# Side-chain replacements in a minibinder against YpuF

The target was the DUF309 domain protein YpuF from Rhodobacterales.

Target sequence: MTPTHAHIPGRTPRHPEGAFDAIRDSVRAGTDIQSLAASQAFRIGLDWLDTGYCWEAHEVLEPVWMACPDGGAERALVQALIQIANARLKTAMNQPRAAARLRAAAADLLDRAEALGGPMVMGQRIGAWRDSLAHSG

Starting binder sequence: MRRVLRVIKNEEDAELILGMMDEEEREEFARALEEYKKSLKEGSEEERRKYRRIMRKVLEKYLKEYPDSSLLKELVEELKQ

Predicted complex (target, then binder):
């Protein structure tokens, strides 16, 4: 599934309210970690992050993050992914200081995820995401 | 336990919310959150209401940008004491 466009606040239109409800509703409170990793929200969120739909990735990853248990590797990972989305969005908005701060926050969260769950969390290689932060955006 | 209480008590959750914000608003929200935390221990009810209102106003702006965010909806509702 592909959004109609990448939303960049101040530059491109917002999506209609509820546009991603079917994806967002693929997870709910109490969803177990294996189901979260396999969910539409997580898988599509990763794809949209990789393909430049940063605002949209944030929107669908948020319910995955909310469903992750406190203090776990999975919560740290999903939070890092959302901060990567936020950093890339701030770059697209020409806000490089905010983008740099968010990349640093994401790096710290990836380190926490690796410390808690090892090099692979929810099927994601932590090192690969860390390497992506070495490139601006 | 409400999400607002988690954000107030959990630095990682607070950073997620702060990551949505422009730098000026991030600083305003962060100051209000810190003062709110202090007011729970040593402050008046008037001070707590003041800082909740400051935080709520910033979040309402971002709720307009992210209208489907369950997190922002919950936080705005919890700050409406």
């Amino acid at each position: 599934m592909t959004p109609t466009h990448a939303h960049i606040p101040g530059r491109t239109p917002r999506h209609p309210e509820g546009a991603f409800d079917a994806i967002r509703d693929s997870v709910r409170a109490g969803t177990d970690i294996q189901s979260l990793a396999a969910s539409q929200a997580f898988r599509i969120g990763l794809d949209w992050l990789d393909t430049g739909y940063c605002w949209e990735a944030h929107e669908v990853l948020e319910p995955v993050w909310m469903a992750c248990p406190d203090g776990g590797a999975e919560r740290a990972l999903v939070q890092a992914l959302i901060q990567i989305a936020n950093a890339r969005l701030k770059t697209a908005m020409n806000q490089p200081r905010a983008a740099a701060r968010l990349r640093a926050a994401a790096a710290d969260l990836l380190d926490r995820a690796e410390a808690l769950g090892g090099p692979m969390v929810m099927g994601q290689r932590i090192g690969a995401w860390r390497d992506s932060l070495a490139h601006s955006g | 336990m409400r999400r607002v209480l988690r954000v107030i008590k959990n630095e990682e959750d607070a950073e997620l919310i702060l990551g949505m914000m422009d730098e000026e608003e991030r600083e305003e929200f962060a100051r209000a959150l810190e003062e709110y935390k202090k007011s729970l221990k040593e402050g008046s009810e008037e001070e707590r209401r003041k800082y909740r209102r400051i935080m709520r106003k910033v979040l309402e702006k971002y709720l307009k940008e992210y209208p489907d965010s369950s997190l922002l909806k919950e936080l705005v509702e919890e700050l409406k004491q």

All structures and binding changes were computed by a model assessing predicted interfaces, and none was measured.

## R3T, E15K, Y66L and D68Q

The R3T/E15K/Y66L/D68Q mutant was predicted to weaken binding, so the starting design remained the template, the best design so far. Binder R3 and Y66 had packed against the target's M66 and W55/H58, respectively, while binder E15 and D68 had formed hydrogen bonds. The mutant had no reliable pose, leaving the cause unresolved.

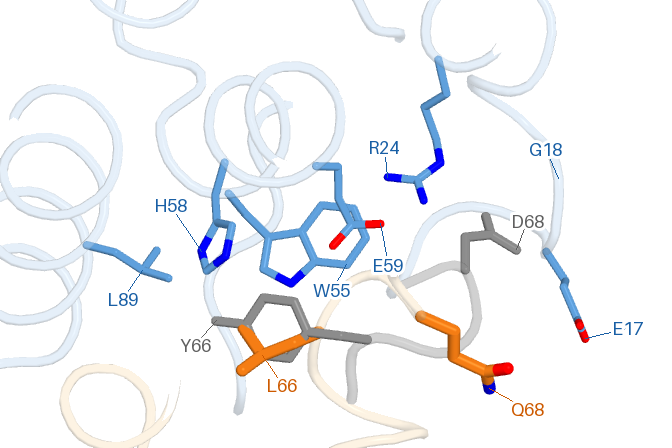
D68Q and Y66L overlaid on the template pose, with old side chains gray, new ones orange and target residues, including E17, R24, W55 and H58, blue. Here and below, any dashes link polar atoms that lie close in one sampled model; some don't hold up in repeat predictions, and the text doesn't count them.

## M21D, R26E, K64D and E65W

Combining M21D, R26E, K64D and E65W was predicted to destabilize the complex greatly. Binder E65 had hydrogen-bonded to target H7 and packed on P9, a polar site that tryptophan may have suited poorly. Without a dependable pose, no single replacement could be blamed.

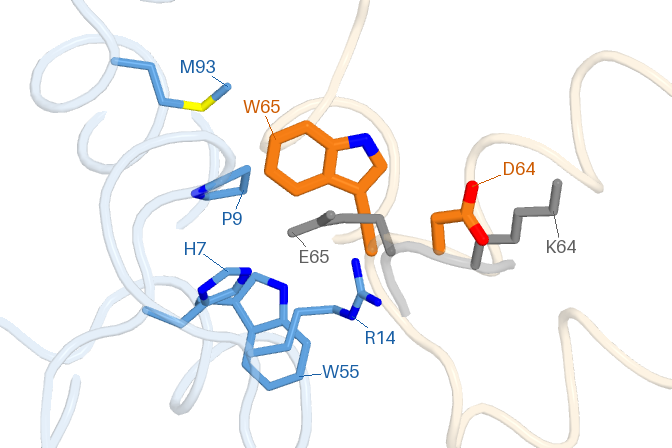
E65W and K64D overlaid on the template pose near target H7, P9 and R14.

## M20T

M20T left predicted binding essentially unchanged and was not retained. In the binder's first helix, threonine lost methionine's packing on target H58 but kept the backbone hydrogen bond to K90, suggesting that this packing contributed little.

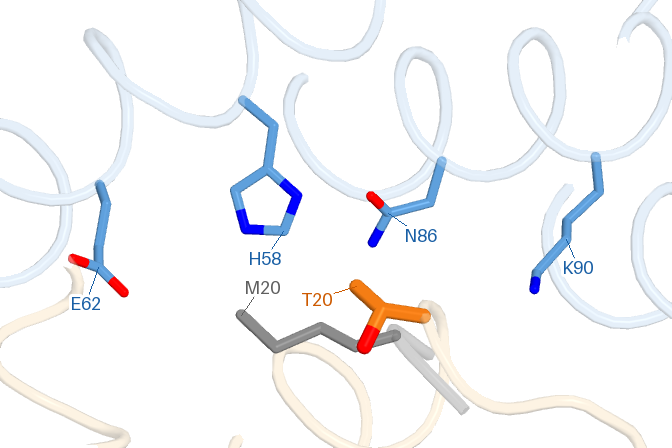
M20T with target H58, N86 and K90.

## L16F and S69D

The L16F/S69D mutant was a far poorer predicted binder. Binder L16 had packed on target W65 and I82, and S69 had hydrogen-bonded to target E62. Aspartate beside that glutamate could have been repulsive, although the uncertain pose and paired replacements left this unconfirmed.

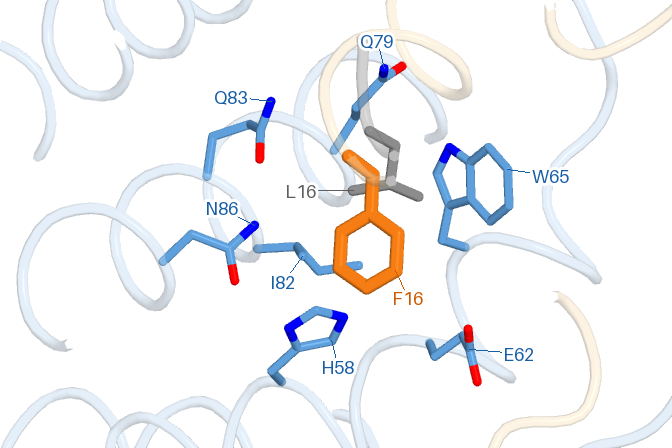
L16F overlaid on the template pose near target W65, Q79 and I82.

## R26W

R26W was predicted to diminish binding. In the binder's second helix, R26 had packed against target R101 despite their like charges. Tryptophan removed that charge but yielded no reliable pose, so the contacts did not explain the decline.

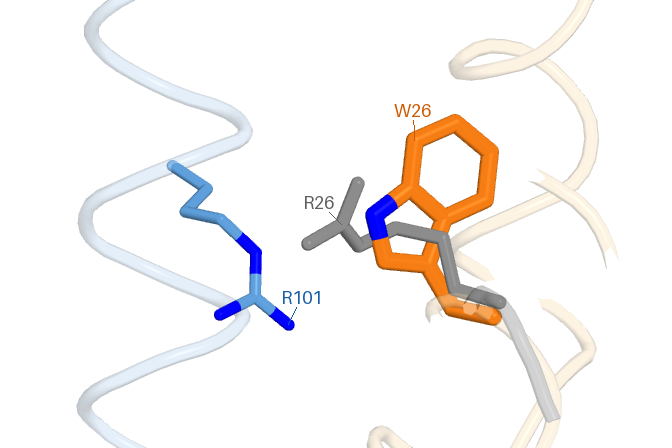
R26W beside target R101.

## E23D

E23D was predicted to strengthen binding greatly and became the template. Both acids, in the binder's second helix, formed a salt bridge with target R101. Elsewhere, binder K9 gained packing and a salt bridge with target D70, and binder D22 a hydrogen bond to target Q95. The shorter side chain may have let the binder seat more closely.

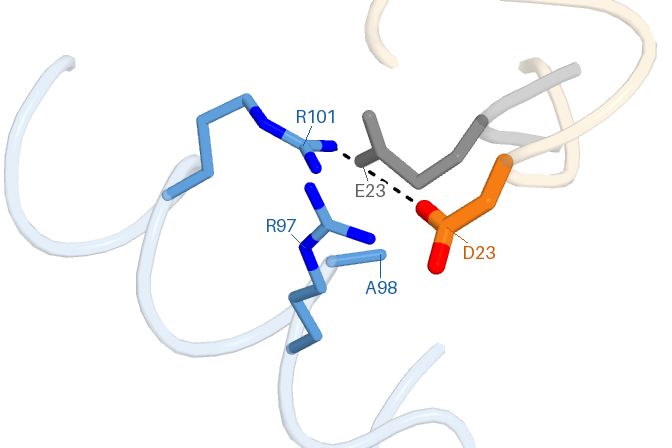
E23D with target R97, A98 and R101.

## D23N

With D23N, the binder was expected to be much weaker. Its salt bridge to target R101 became a neutral hydrogen bond. Because asparagine resembles aspartate in size, the result suggested that the negative charge mattered.

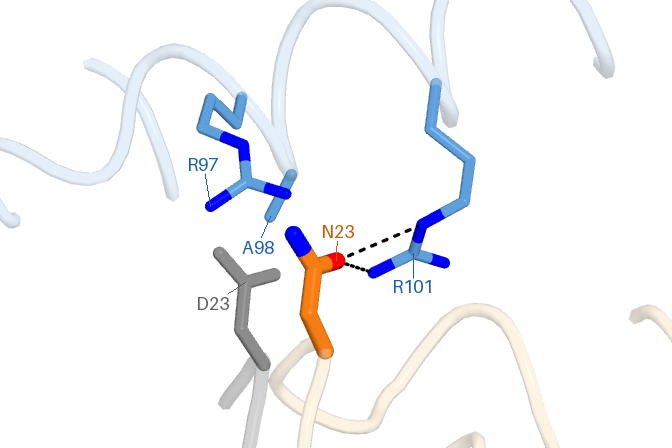
D23N with target R97, A98 and R101.

## E12L and L16Y

Together, E12L and L16Y were predicted to stabilize the complex, and both entered the template. In the binder's first helix, L12 traded glutamate's salt bridge with target R112 for packing on that residue. Y16 kept the packing on target W65, Q79 and I82, added packing on E62, and hydrogen-bonded to H58 and E62. Tyrosine's ring and hydroxyl plausibly suited this partly polar surface, though its contribution was not isolated.

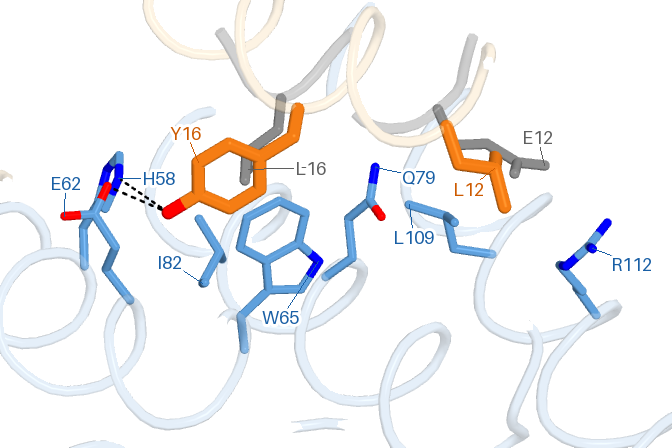
L16Y and E12L with target H58, E62, W65, I82 and R112.

## M20Q, M21D, D22H and D23Y

Introducing M20Q, M21D, D22H and D23Y was predicted to weaken binding sharply. No credible pose emerged. Binder D22 and D23 had formed salt bridges with target K90 and R101, respectively, and removing those acids was a plausible cause.

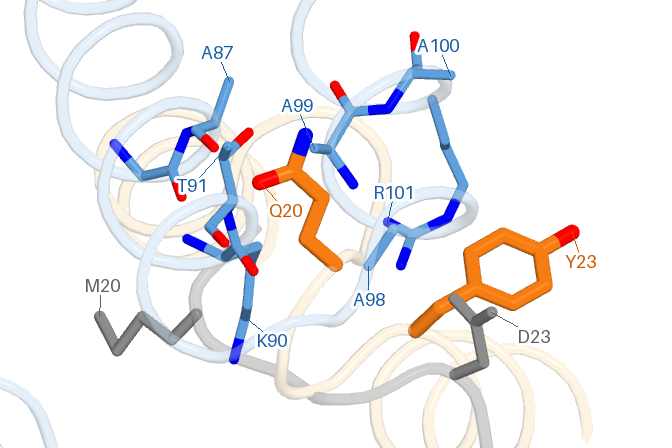
M20Q and D23Y overlaid on the template pose near target N86, K90, A98 and R101.

## K9W and E65S

The K9W/E65S mutant was expected to be a much weaker binder. Binder K9 had formed a salt bridge with target D70, whereas W9 made no lasting contact. Binder E65 had paired with target R14, hydrogen-bonded to H7 and W55, and packed on P9, whereas serine only grazed W55. Either lost charge pair could have contributed.

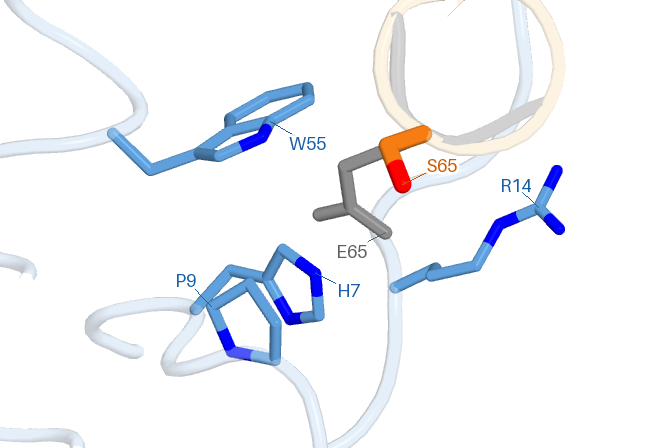
E65S with target H7, P9, R14 and W55.

## D13N, D22E, D23L and S70N

A large drop in predicted binding followed D13N, D22E, D23L and S70N. Binder D13 and D23 had formed salt bridges with target R75 and R101, which neutral side chains could not reproduce. This may have explained the drop, but the mutant's pose was unresolved.

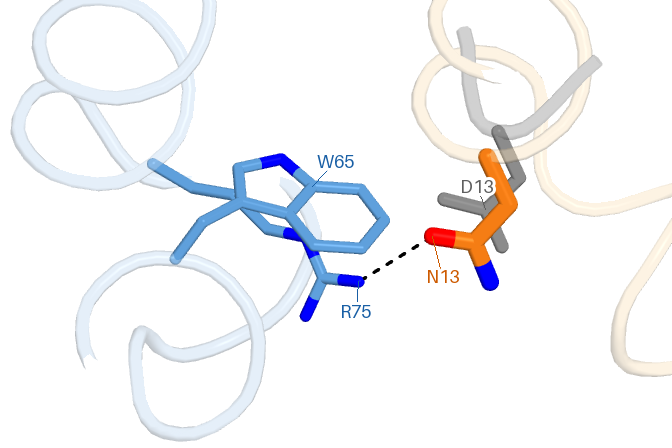
D13N with target W65 and R75.

## S69Q

S69Q was predicted to destabilize the complex severely. Serine, in a binder loop, had hydrogen-bonded to target E62, whereas glutamine only brushed target P9. The pose shifted, costing binder Y16 its hydrogen bond to E62, and binder Y66 and D68 their packing on target H58 and E17. The longer side chain apparently did not fit the original arrangement.

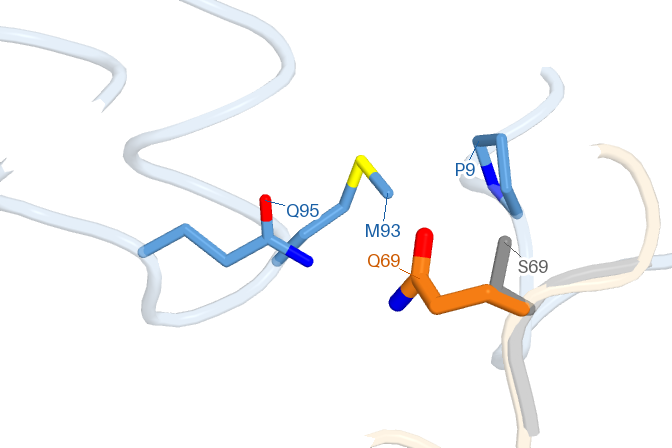
S69Q, with the old binder overlaid on the new pose, near target P9, M93 and Q95.

## D22N

D22N gave a much poorer predicted binder. D22, in the loop between the binder's first two helices, had formed a salt bridge with target K90 and a hydrogen bond to Q95. The charge probably mattered in this template, although no trustworthy pose was available for asparagine.

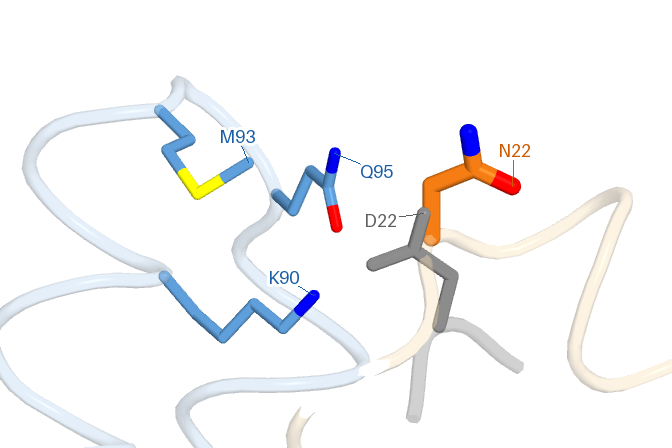
D22N with target K90, M93 and Q95.

## M21L and L71F

Pairing M21L with L71F was predicted to diminish binding. Binder position 21 remained peripheral, and F71 packed on target W65 and M66 as leucine had. Binder M20 and D22 lost their hydrogen bonds to target K90 and Q95, perhaps reflecting a disturbance around position 21.

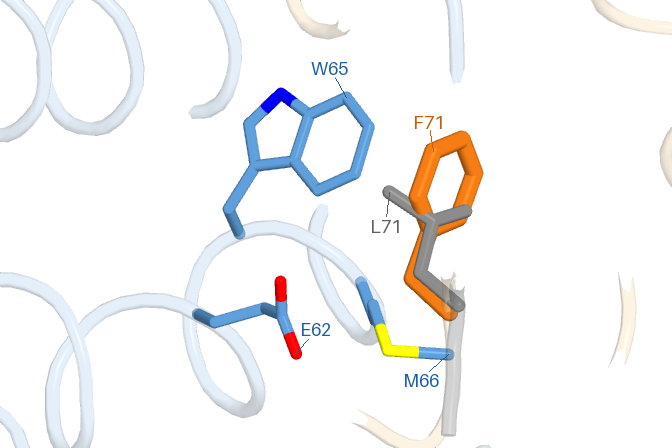
L71F with target E62, W65 and M66.

## L12K and Y16L

L12K with Y16L was predicted to weaken binding substantially. Binder K12 placed a positive charge near target R112, while L16 still packed on target W65 and I82 but lacked tyrosine's hydrogen bonds to H58 and E62. Binder D22 also lost its links to target K90 and Q95. Repulsion and lost polar contacts probably outweighed new backbone hydrogen bonds elsewhere.

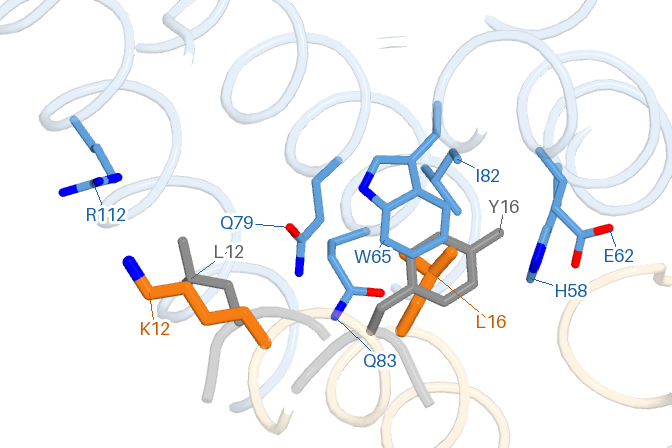
Y16L and L12K with target H58, E62, W65, I82 and R112.

## M21L and R26K

The M21L/R26K mutant was expected to bind far more weakly. Binder M21 had only skimmed target K90 and R101, and R26 had packed on R101. Both replacements were conservative, yet no reliable pose remained, and the contacts offered no clear explanation.

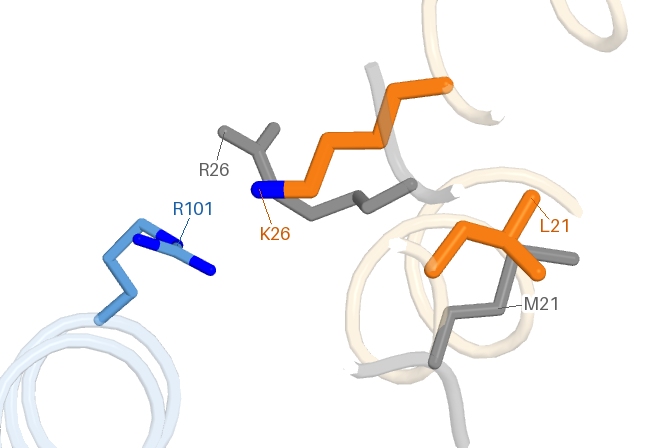
R26K and M21L beside target R101.

## L18M, R26A, S70R and L71F

The combination of L18M, R26A, S70R and L71F was predicted to boost binding and became the template. Binder A26 removed a like charge beside target R101, the backbones of binder M18 and M21 gained hydrogen bonds to R101, and binder D23 packed on target R97. In the binder's fourth helix, R70 gained a backbone hydrogen bond to target E62 and packing on M66, while F71 preserved packing on W65 and M66. These gains apparently outweighed the loss of binder D22's links to target K90 and Q95 and binder Y66's packing on target H58. No replacement could be credited alone.

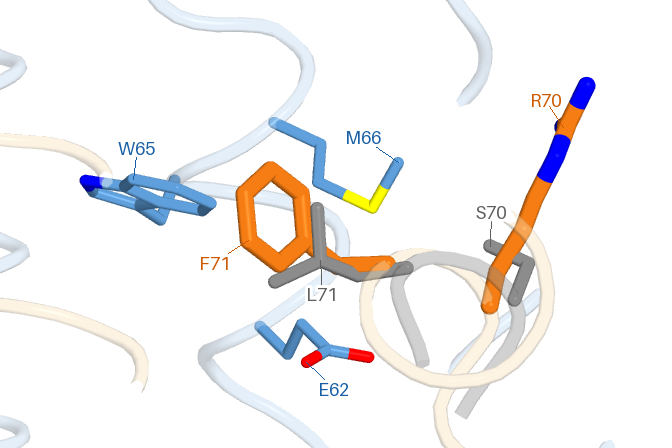
L71F and S70R with target E62, W65 and M66.

## Final design

The best design carried E12L, L16Y, L18M, E23D, R26A, S70R and L71F. It had a confidently modelled interface and was a far better predicted binder than the starting design.

Final binder sequence: MRRVLRVIKNELDAEYIMGMMDDEEAEEFARALEEYKKSLKEGSEEERRKYRRIMRKVLEKYLKEYPDSRFLKELVEELKQ

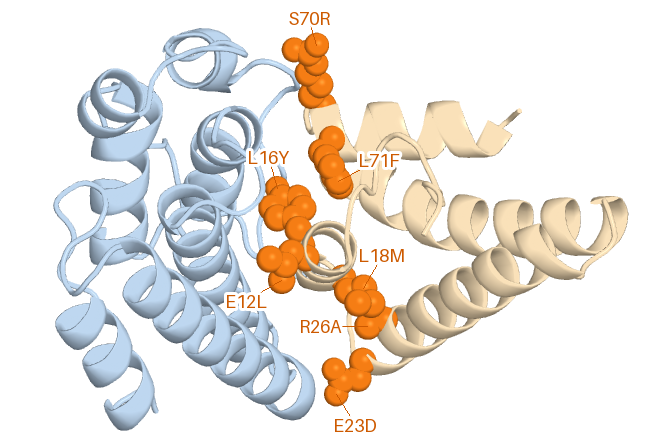
The final complex, with the target pale blue, the binder pale orange and side chains that differ from the start shown as orange spheres.

## What the predictions favored

The clearest preferences, each supported by single replacements, were a short acid at binder position 23, facing target R101, and serine over glutamine at 69, facing target E62. The best design also placed tyrosine at 16, bridging the target's hydrophobic W65 and I82 and polar H58 and E62, with leucine at 12 against target R112 and a hydrophobic side chain at 71 against target W65 and M66. Binder K9, D13 and E65 complemented target D70, R75 and R14, although these positions were changed only in combinations.

The predictions disfavored neutralizing binder D23 or D22, though D22's contacts were absent from the final design. Combined replacements also argued against a positive charge near target R112 or an acid near target E62. Beside target R101, alanine at binder position 26 accompanied a predicted gain, whereas tryptophan was disfavored.